# A helical minibinder against an Hpt domain

The starting design is a 94-residue minibinder that rests its second and third helices against a largely helical surface of its target, an Hpt domain-containing protein from Bacillota. All structures and outcomes described here are computed predictions, untested by experiment.

Target sequence: MDKMVLVDAGIDYDGGLKRCLNDTSLYERVLCKFPGDKSYSKIVEALESADAKAAFEAAHTLKGVSANLGLTDLYDSVFPLVEELRNASDTGGAAPLMPSVTSNYERVIKALEAAQ

Starting design: SEAKKVLDEIYDKFKEHIDPNNFVATAMFFVLEESLSELLRKIGEGEKAREEARRIVDLIRKLFIMLRNEKILSPEIVEELLEKVDRLERLVNS

Folding the sequences together gives this model.
């Protein structure tokens, strides 16, 4: 894969590689499975339904996935979203946070598709 | 074959113990599945294929160690899987 394309998309390639015991093949194979993750789409669906609990659960999942795969820009934008939704009674506070989450998510997806 | 039997044991044990709602576990399951399929194709195809098979066995070993380090699988289950990987490695080298 093209490491610079991934780094430009906000992926901490070296950090993710280290978590995969410095095995490039292992890290890149796992990283390429990320487009199959449903947690981003579940966030969008839960917000459309005004379901704060489902939105929290999906955001919390996306945060964990981002940390484990080294998706640092996405992680940084999802972190405050998770905290806004933690024990929230409604979803209104998520709206101003979503543009950054969406932008970072789409950058990661485009980079992973391009690096194939 | 003895190799296929060990591969099936690894696959079944891993599938039984992963959380299907955990993306990292599920992603690792698909990586494992692909790796086992590649390995099965390489076993018995000569010396060049044996070197490739060793690399795949090493990748599978690191996959299980990573899952232990990330606390996705218990140390007990990982130890059982690594024992099967050791058997697989011996078959690849025989």
């Amino acid at each position: 894969m093209d490491k610079m394309v991934l780094v430009d998309a906000g992926i901490d390639y070296d950090g993710g590689l280290k978590r995969c015991l410095n095995d490039t093949s292992l890290y890149e194979r796992v990283l390429c499975k990320f487009p199959g993750d449903k947690s981003y789409s579940k966030i969008v669906e839960a917000l459309e339904s005004a379901d704060a609990k489902a939105a929290f659960e999906a955001a919390h999942t996306l945060k964990g996935v981002s940390a484990n795969l080294g998706l640092t820009d996405l992680y940084d934008s999802v972190f405050p979203l998770v905290e806004e939704l933690r024990n929230a009674s409604d979803t209104g506070g998520a709206a101003p946070l979503m543009p950054s989450v969406t932008s970072n998510y789409e950058r990661v997806i485009k980079a992973l598709e391009a690096a194939q | 074959s003895e190799a296929k039997k060990v591969l099936d044991e690894i696959y079944d044990k891993f599938k039984e113990h992963i959380d299907p709602n955990n993306f990292v576990a599920t992603a690792m399951f698909f990586v494992l599945e692909e790796s086992l399929s590649e390995l099965l194709r390489k076993i018995g195809e000569g010396e060049k294929a044996r070197e490739e098979a060793r690399r795949i066995v090493d990748l599978i070993r690191k996959l299980f160690i990573m899952l232990r380090n990330e606390k996705i699988l218990s140390p007990e289950i990982v130890e059982e899987l690594l024992e099967k990987v050791d058997r697989l490695e011996r078959l690849v080298n025989s």

On binder helix 2, Phe23 nestles among target Lys33, Phe34, Asp37 and Val65, while Glu34 and Glu38 form salt bridges with target Lys33 and Arg29, respectively. Helix 3 covers the target's Leu21 and Asp23 loop and nearby Leu26.

Each trial modifies the template, the best design so far, and is compared with it. Substitutions always belong to the binder, and target residues are identified as such.

## Helix 3 and the target loop

The first trial, Glu70Tyr, is computed to be strongly unfavorable. Glutamate only grazes target Arg19 and Asn68, whereas tyrosine lies against that arginine and hydrogen-bonds to its backbone. Binder Met66 gains contact with target Leu26, but Met28 and Leu59 lose it, and Met28 also leaves target Val30. The gain at the edge may come at the cost of central packing.

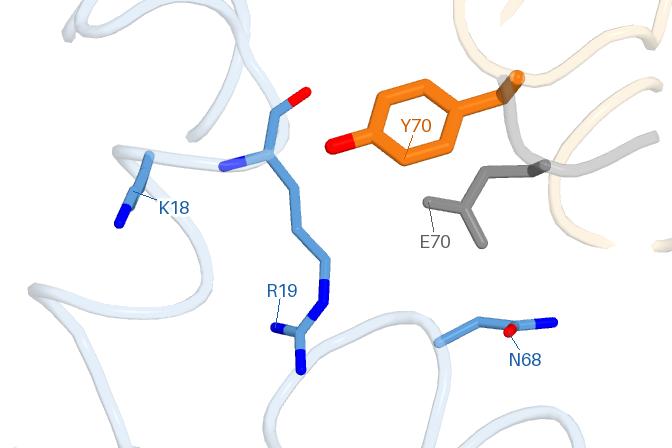
Glu70Tyr near target Lys18, Arg19 and Asn68, with the old side chain gray, the new one orange and target residues blue. The close-ups each come from a single predicted structure, whose polar contacts are dashed; the discussion ignores those that don't recur across predictions.

Lys62Pro with Glu70Asp gives a much poorer predicted binder. In the template, Lys62 touches target Leu21 and forms a salt bridge with target Asp23. The variant cannot be placed reliably, but proline would remove that charge and could distort helix 3.

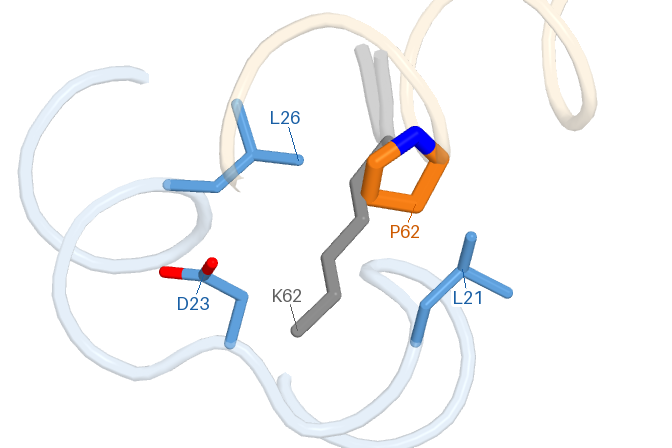
Lys62Pro overlaid on the template's pose, with target Leu21, Asp23 and Leu26.

Lys62Ala alone is predicted to bind far more weakly, again with an uncertain pose. Alanine suits helices, so the likelier problem is that it cannot reach target Leu21 and Asp23 as lysine does.

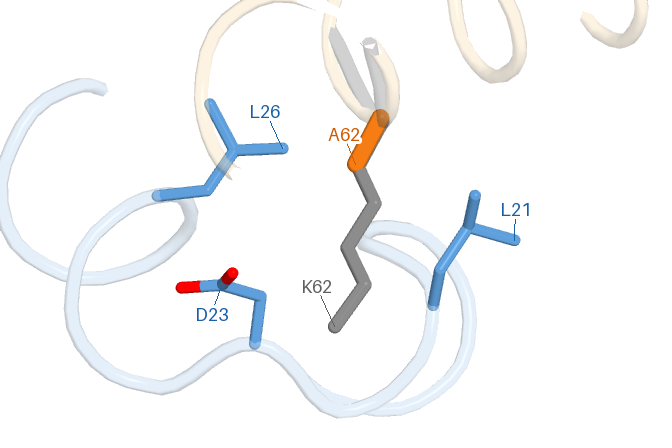
Lys62Ala overlaid on the template's pose, beside target Leu21, Asp23 and Leu26.

## Helix 2 and its neighbors

Phe29Leu is predicted to stabilize the complex and enters the template. Neither side chain contacts the target consistently. Elsewhere, binder Ser35 gains a hydrogen bond to target Arg29, Val31 leaves target Val30, and Lys62 loses its salt bridge while keeping its packing. These shifts do not clearly explain the improvement.

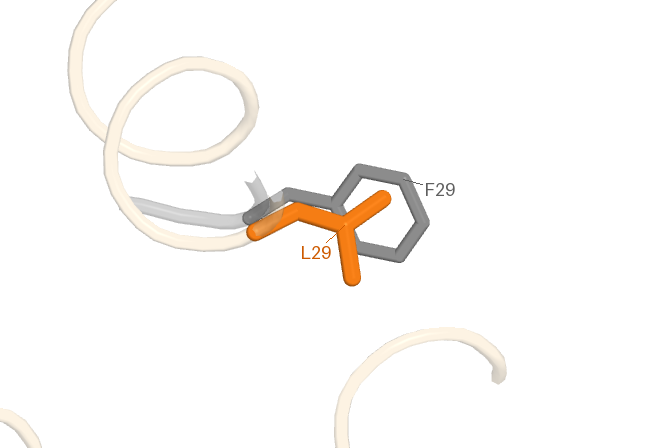
Phe29Leu, with no target residue near enough to draw.

Together, Ala27Lys, Met28Glu, Phe30Met and Leu63Phe are computed to be highly unfavorable. No dependable pose emerges. Plausibly, Lys27 is repelled by target Lys33, which alanine touched, and Glu28 brings a charge to where methionine met the hydrophobic target residues Leu26 and Val30.

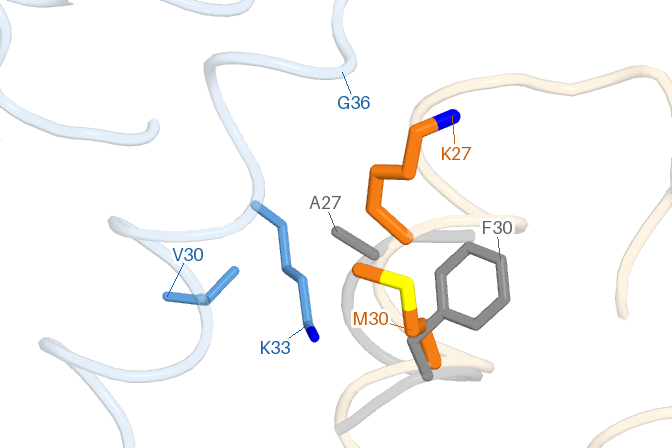
Ala27Lys and Phe30Met overlaid on the template's pose, with target Val30, Lys33 and Gly36.

Pairing Ala27Leu with Leu63Phe is predicted to destabilize the complex greatly. The original residues sit against target Lys33 and Leu26, respectively. Both replacements are bulkier and may not fit, although the unresolved pose leaves this a guess.

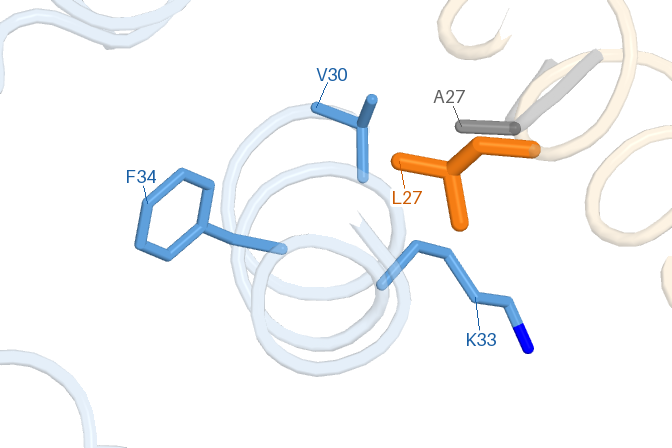
Ala27Leu overlaid on the template's pose, with target Val30, Lys33 and Phe34.

## Binder positions 23 and 70

The variant carrying Phe23Gly and Glu70Leu is a much poorer predicted binder. Without the ring, position 23 loses target Lys33 and Phe34 and merely brushes target Asp37, Thr61 and Val65. Leu70 settles against target Asn68 and binder Val24 gains hydrophobic contacts, apparently without making up the difference.

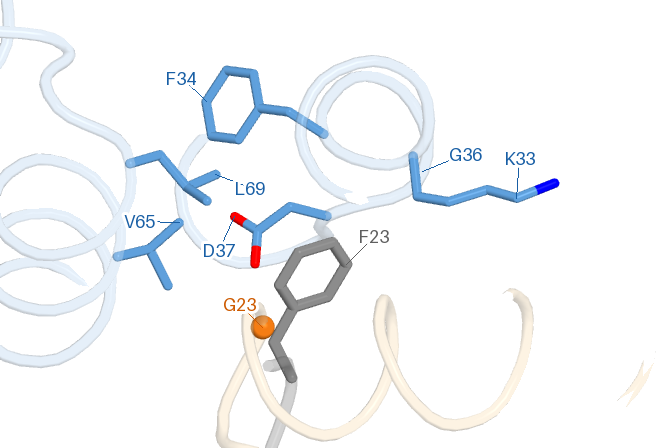
Phe23Gly among target Lys33, Phe34, Asp37 and Val65.

With Phe23Leu and Glu70Asp, the design is predicted to bind far more weakly. Its placement is uncertain. Leucine stays hydrophobic but may not replace the ring's broad surface, and the shorter acid at position 70 could also contribute.

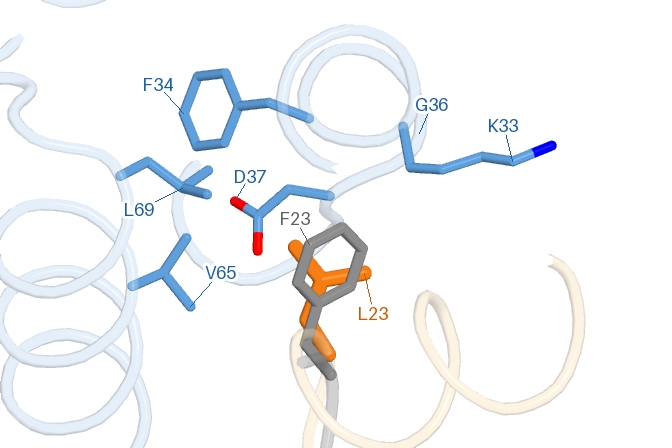
Phe23Leu among target Lys33, Phe34, Asp37 and Val65.

## Around target Asp23 and Arg29

Combining Met28Phe, Leu59Val, Lys62Arg and Ile65Leu is computed to be very unfavorable. The original side chains cover the target from Leu21 to Val30. Each substitution keeps its broad chemical class, so shape may matter here, but there is no trustworthy pose to show how.

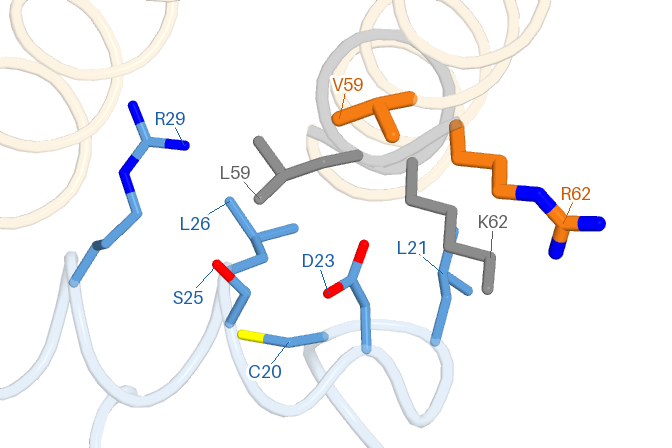
Lys62Arg and Leu59Val near target Leu21, Asp23, Ser25, Leu26 and Arg29.

Lys62Ser plus Glu70Asp is predicted to destabilize the complex severely. The new contacts cannot be assigned. Serine, like alanine, may be too short to span target Leu21 and Asp23, though its effect is not separated from that of Asp70.

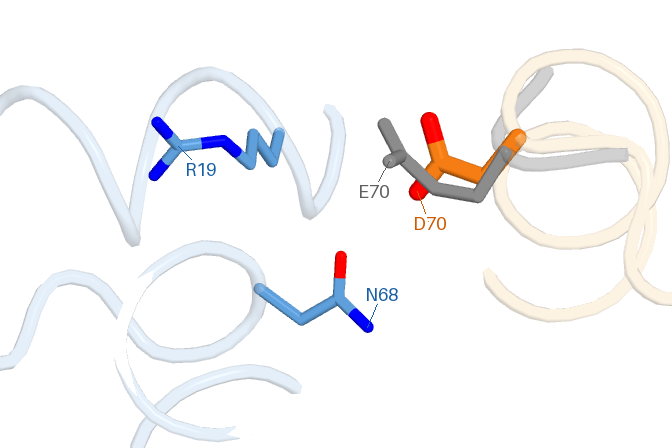
Glu70Asp overlaid on the template's pose, with target Arg19 and Asn68.

A trial of Val31Gln, Glu34Lys, Glu38Gly and Glu70Arg yields a far poorer predicted binder. Helix 2 loses its salt bridges to target Lys33 and Arg29, along with valine's packing against them, and Lys34 now sits near the like-charged target Arg29. Arg70 hydrogen-bonds to the backbone of target Arg19, but the lost charge pairing probably outweighs this.

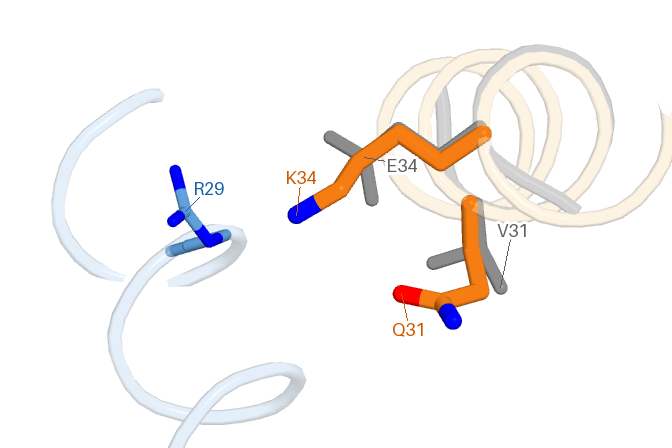
Val31Gln and Glu34Lys near target Arg29, with the template overlaid on the new pose.

Asp58Glu with Lys62Phe is computed to be strongly unfavorable. Position 58 no longer crowds the like charge of target Asp23, while Phe62 keeps target Leu21 but loses that aspartate, to which it cannot donate a side-chain hydrogen bond. The salt bridges of binder Glu34 and Glu38 also vanish, suggesting a wider shift.

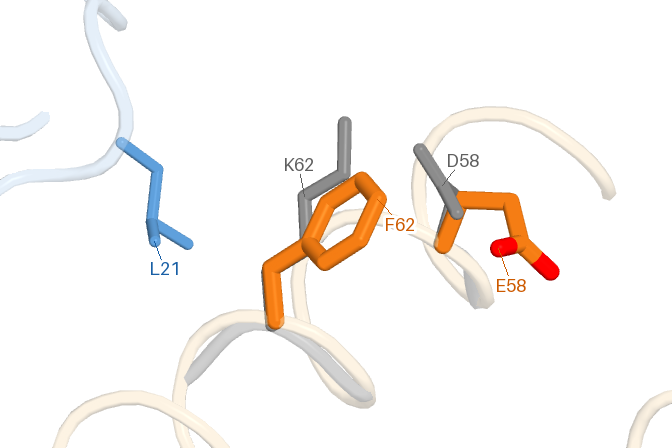
Lys62Phe and Asp58Glu near target Leu21, with the template overlaid on the new pose.

## Across both binding helices

The design with Val24Ile and Asp58Ser is predicted to bind more tightly and becomes the template. Isoleucine keeps valine's contact with target Asn68 and extends to target Leu69, while serine removes a negative charge beside target Asp23. Either could explain the gain, which comes despite binder Val31 leaving target Lys33 and Ser35 losing its hydrogen bond.

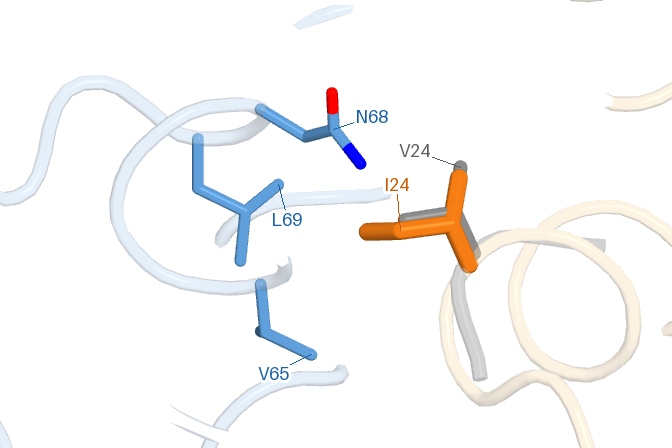
Val24Ile beside target Val65, Asn68 and Leu69.

Ile24Val, Glu34Ile, Lys62Asp and Leu63Ala make a much poorer predicted binder. The pose is unreliable, but the set would remove a salt bridge to target Lys33, put an acid beside target Asp23, and trim the side chains touching target Leu69 and Leu26.

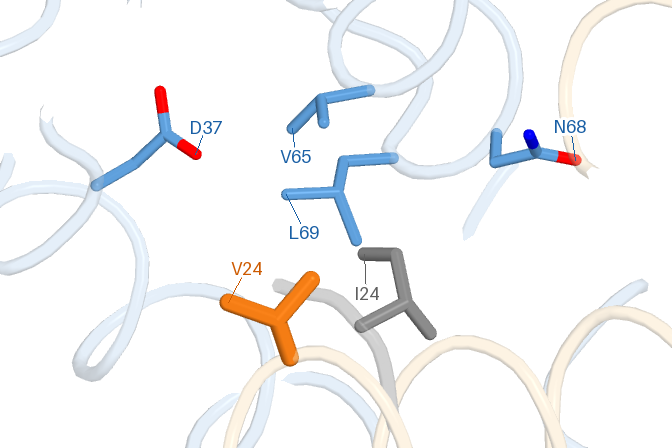
Ile24Val with target Asp37, Val65, Asn68 and Leu69.

Introducing Ala27His and Phe30Ile is predicted to destabilize the complex sharply. Alanine rests on target Lys33, which Phe30 only skims. No clear arrangement emerges, but as with lysine and leucine, position 27 may lack room for a larger residue.

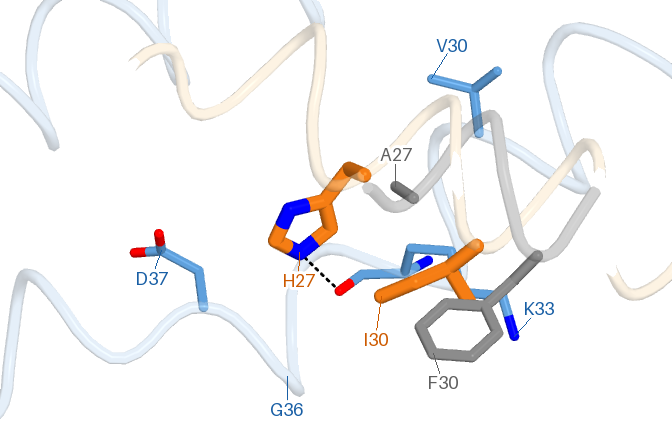
Ala27His and Phe30Ile near target Val30, Lys33, Gly36 and Asp37.

The combination Phe30Glu, Leu59Met, Lys62His and Met66Phe is computed to be favorable and is carried forward. Glu30 turns a glancing contact with target Lys33 into a salt bridge. Met59 retains leucine's partners and adds target Asp23, while His62 keeps lysine's loop packing and hydrogen-bonds to the same aspartate. Phe66 lies against target Arg19 and Cys20, which methionine scarcely reached, and binder Glu70 gains a hydrogen bond to target Asn68. Better polar pairing and fuller packing may both help, but no single substitution can take the credit.

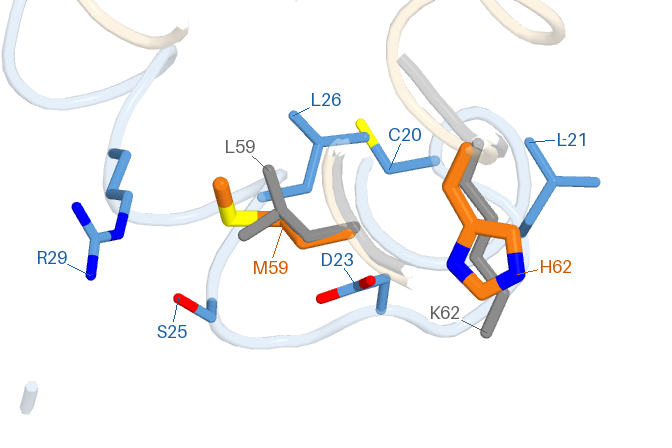
Leu59Met and Lys62His with target Leu21, Asp23, Ser25, Leu26 and Arg29.

With Phe23Met, Ile24Lys, Glu30Trp and Phe66Gln, the variant is predicted to bind much more weakly. Its contacts are uncertain. Likely costs include the lost rings at positions 23 and 66, the missing Glu30 salt bridge, and a charge beside target Leu69.

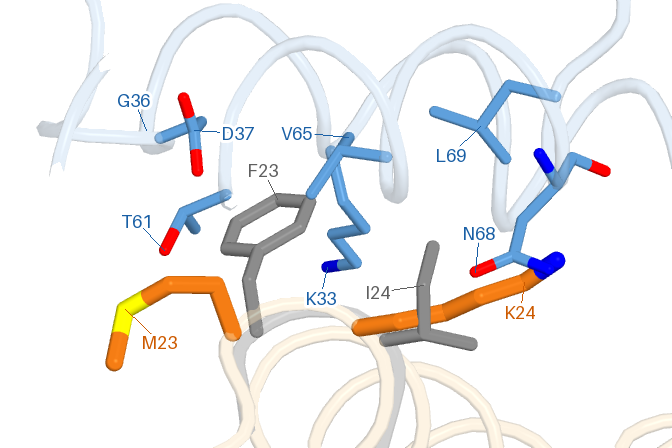
Phe23Met and Ile24Lys overlaid on the template's pose, with target Lys33, Asp37, Val65, Asn68 and Leu69.

Phe23His, Glu30Leu, Glu38Tyr and Glu70Gln together are computed to be highly unfavorable. The binder finds no well-defined position. Histidine is smaller and more polar than phenylalanine, and the other substitutions remove the acids that met target Lys33, Arg29 and Asn68, so several causes are possible.

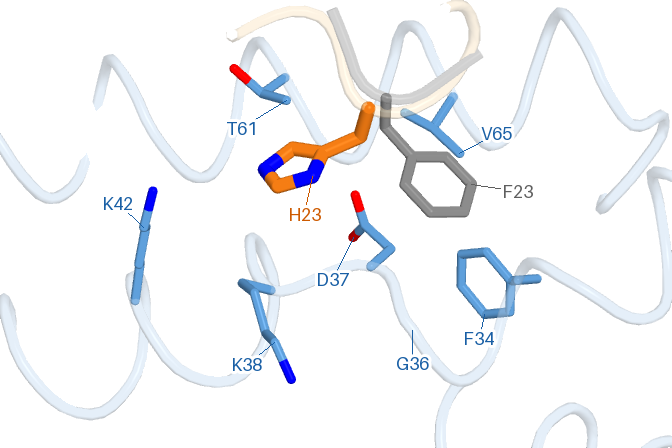
Phe23His overlaid on the template's pose, with target Phe34, Gly36, Asp37 and Val65.

## The whole interface

The best design carries Val24Ile, Phe29Leu, Phe30Glu, Asp58Ser, Leu59Met, Lys62His and Met66Phe. It is a far better predicted binder than the starting design, and its interface is modelled with confidence.

Final design: SEAKKVLDEIYDKFKEHIDPNNFIATAMLEVLEESLSELLRKIGEGEKAREEARRIVSMIRHLFIFLRNEKILSPEIVEELLEKVDRLERLVNS

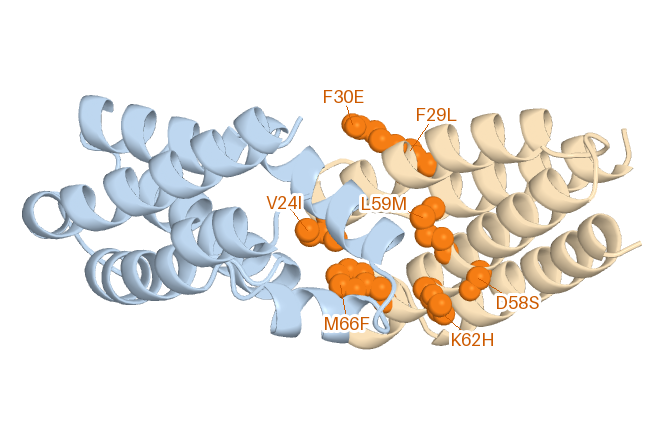
The final complex, with the target pale blue, the binder pale orange and side chains that differ from the start as orange spheres.

On binder helix 2, the predictions favor phenylalanine at 23, a branched hydrophobic residue at 24, a small one at 27, and nonpolar packing at 28 and 31. Glutamates at 30, 34 and 38 complement target Lys33 and Arg29. Leucine is preferred to phenylalanine at 29, for reasons the contacts leave open.

On helix 3, they favor a neutral residue at 58 and hydrophobic side chains at 59, 63, 65 and 66. Position 62 appears to need both reach toward target Leu21 and a polar group for target Asp23, as lysine and histidine provide. Glutamate remains the best-supported choice at 70.

The predictions argue against losing the Phe23 ring, enlarging Ala27, cutting position 62 down to a small residue, or stripping the acids from helix 2. Most of these preferences come from grouped substitutions, so they are less certain for any one position than for the pattern as a whole.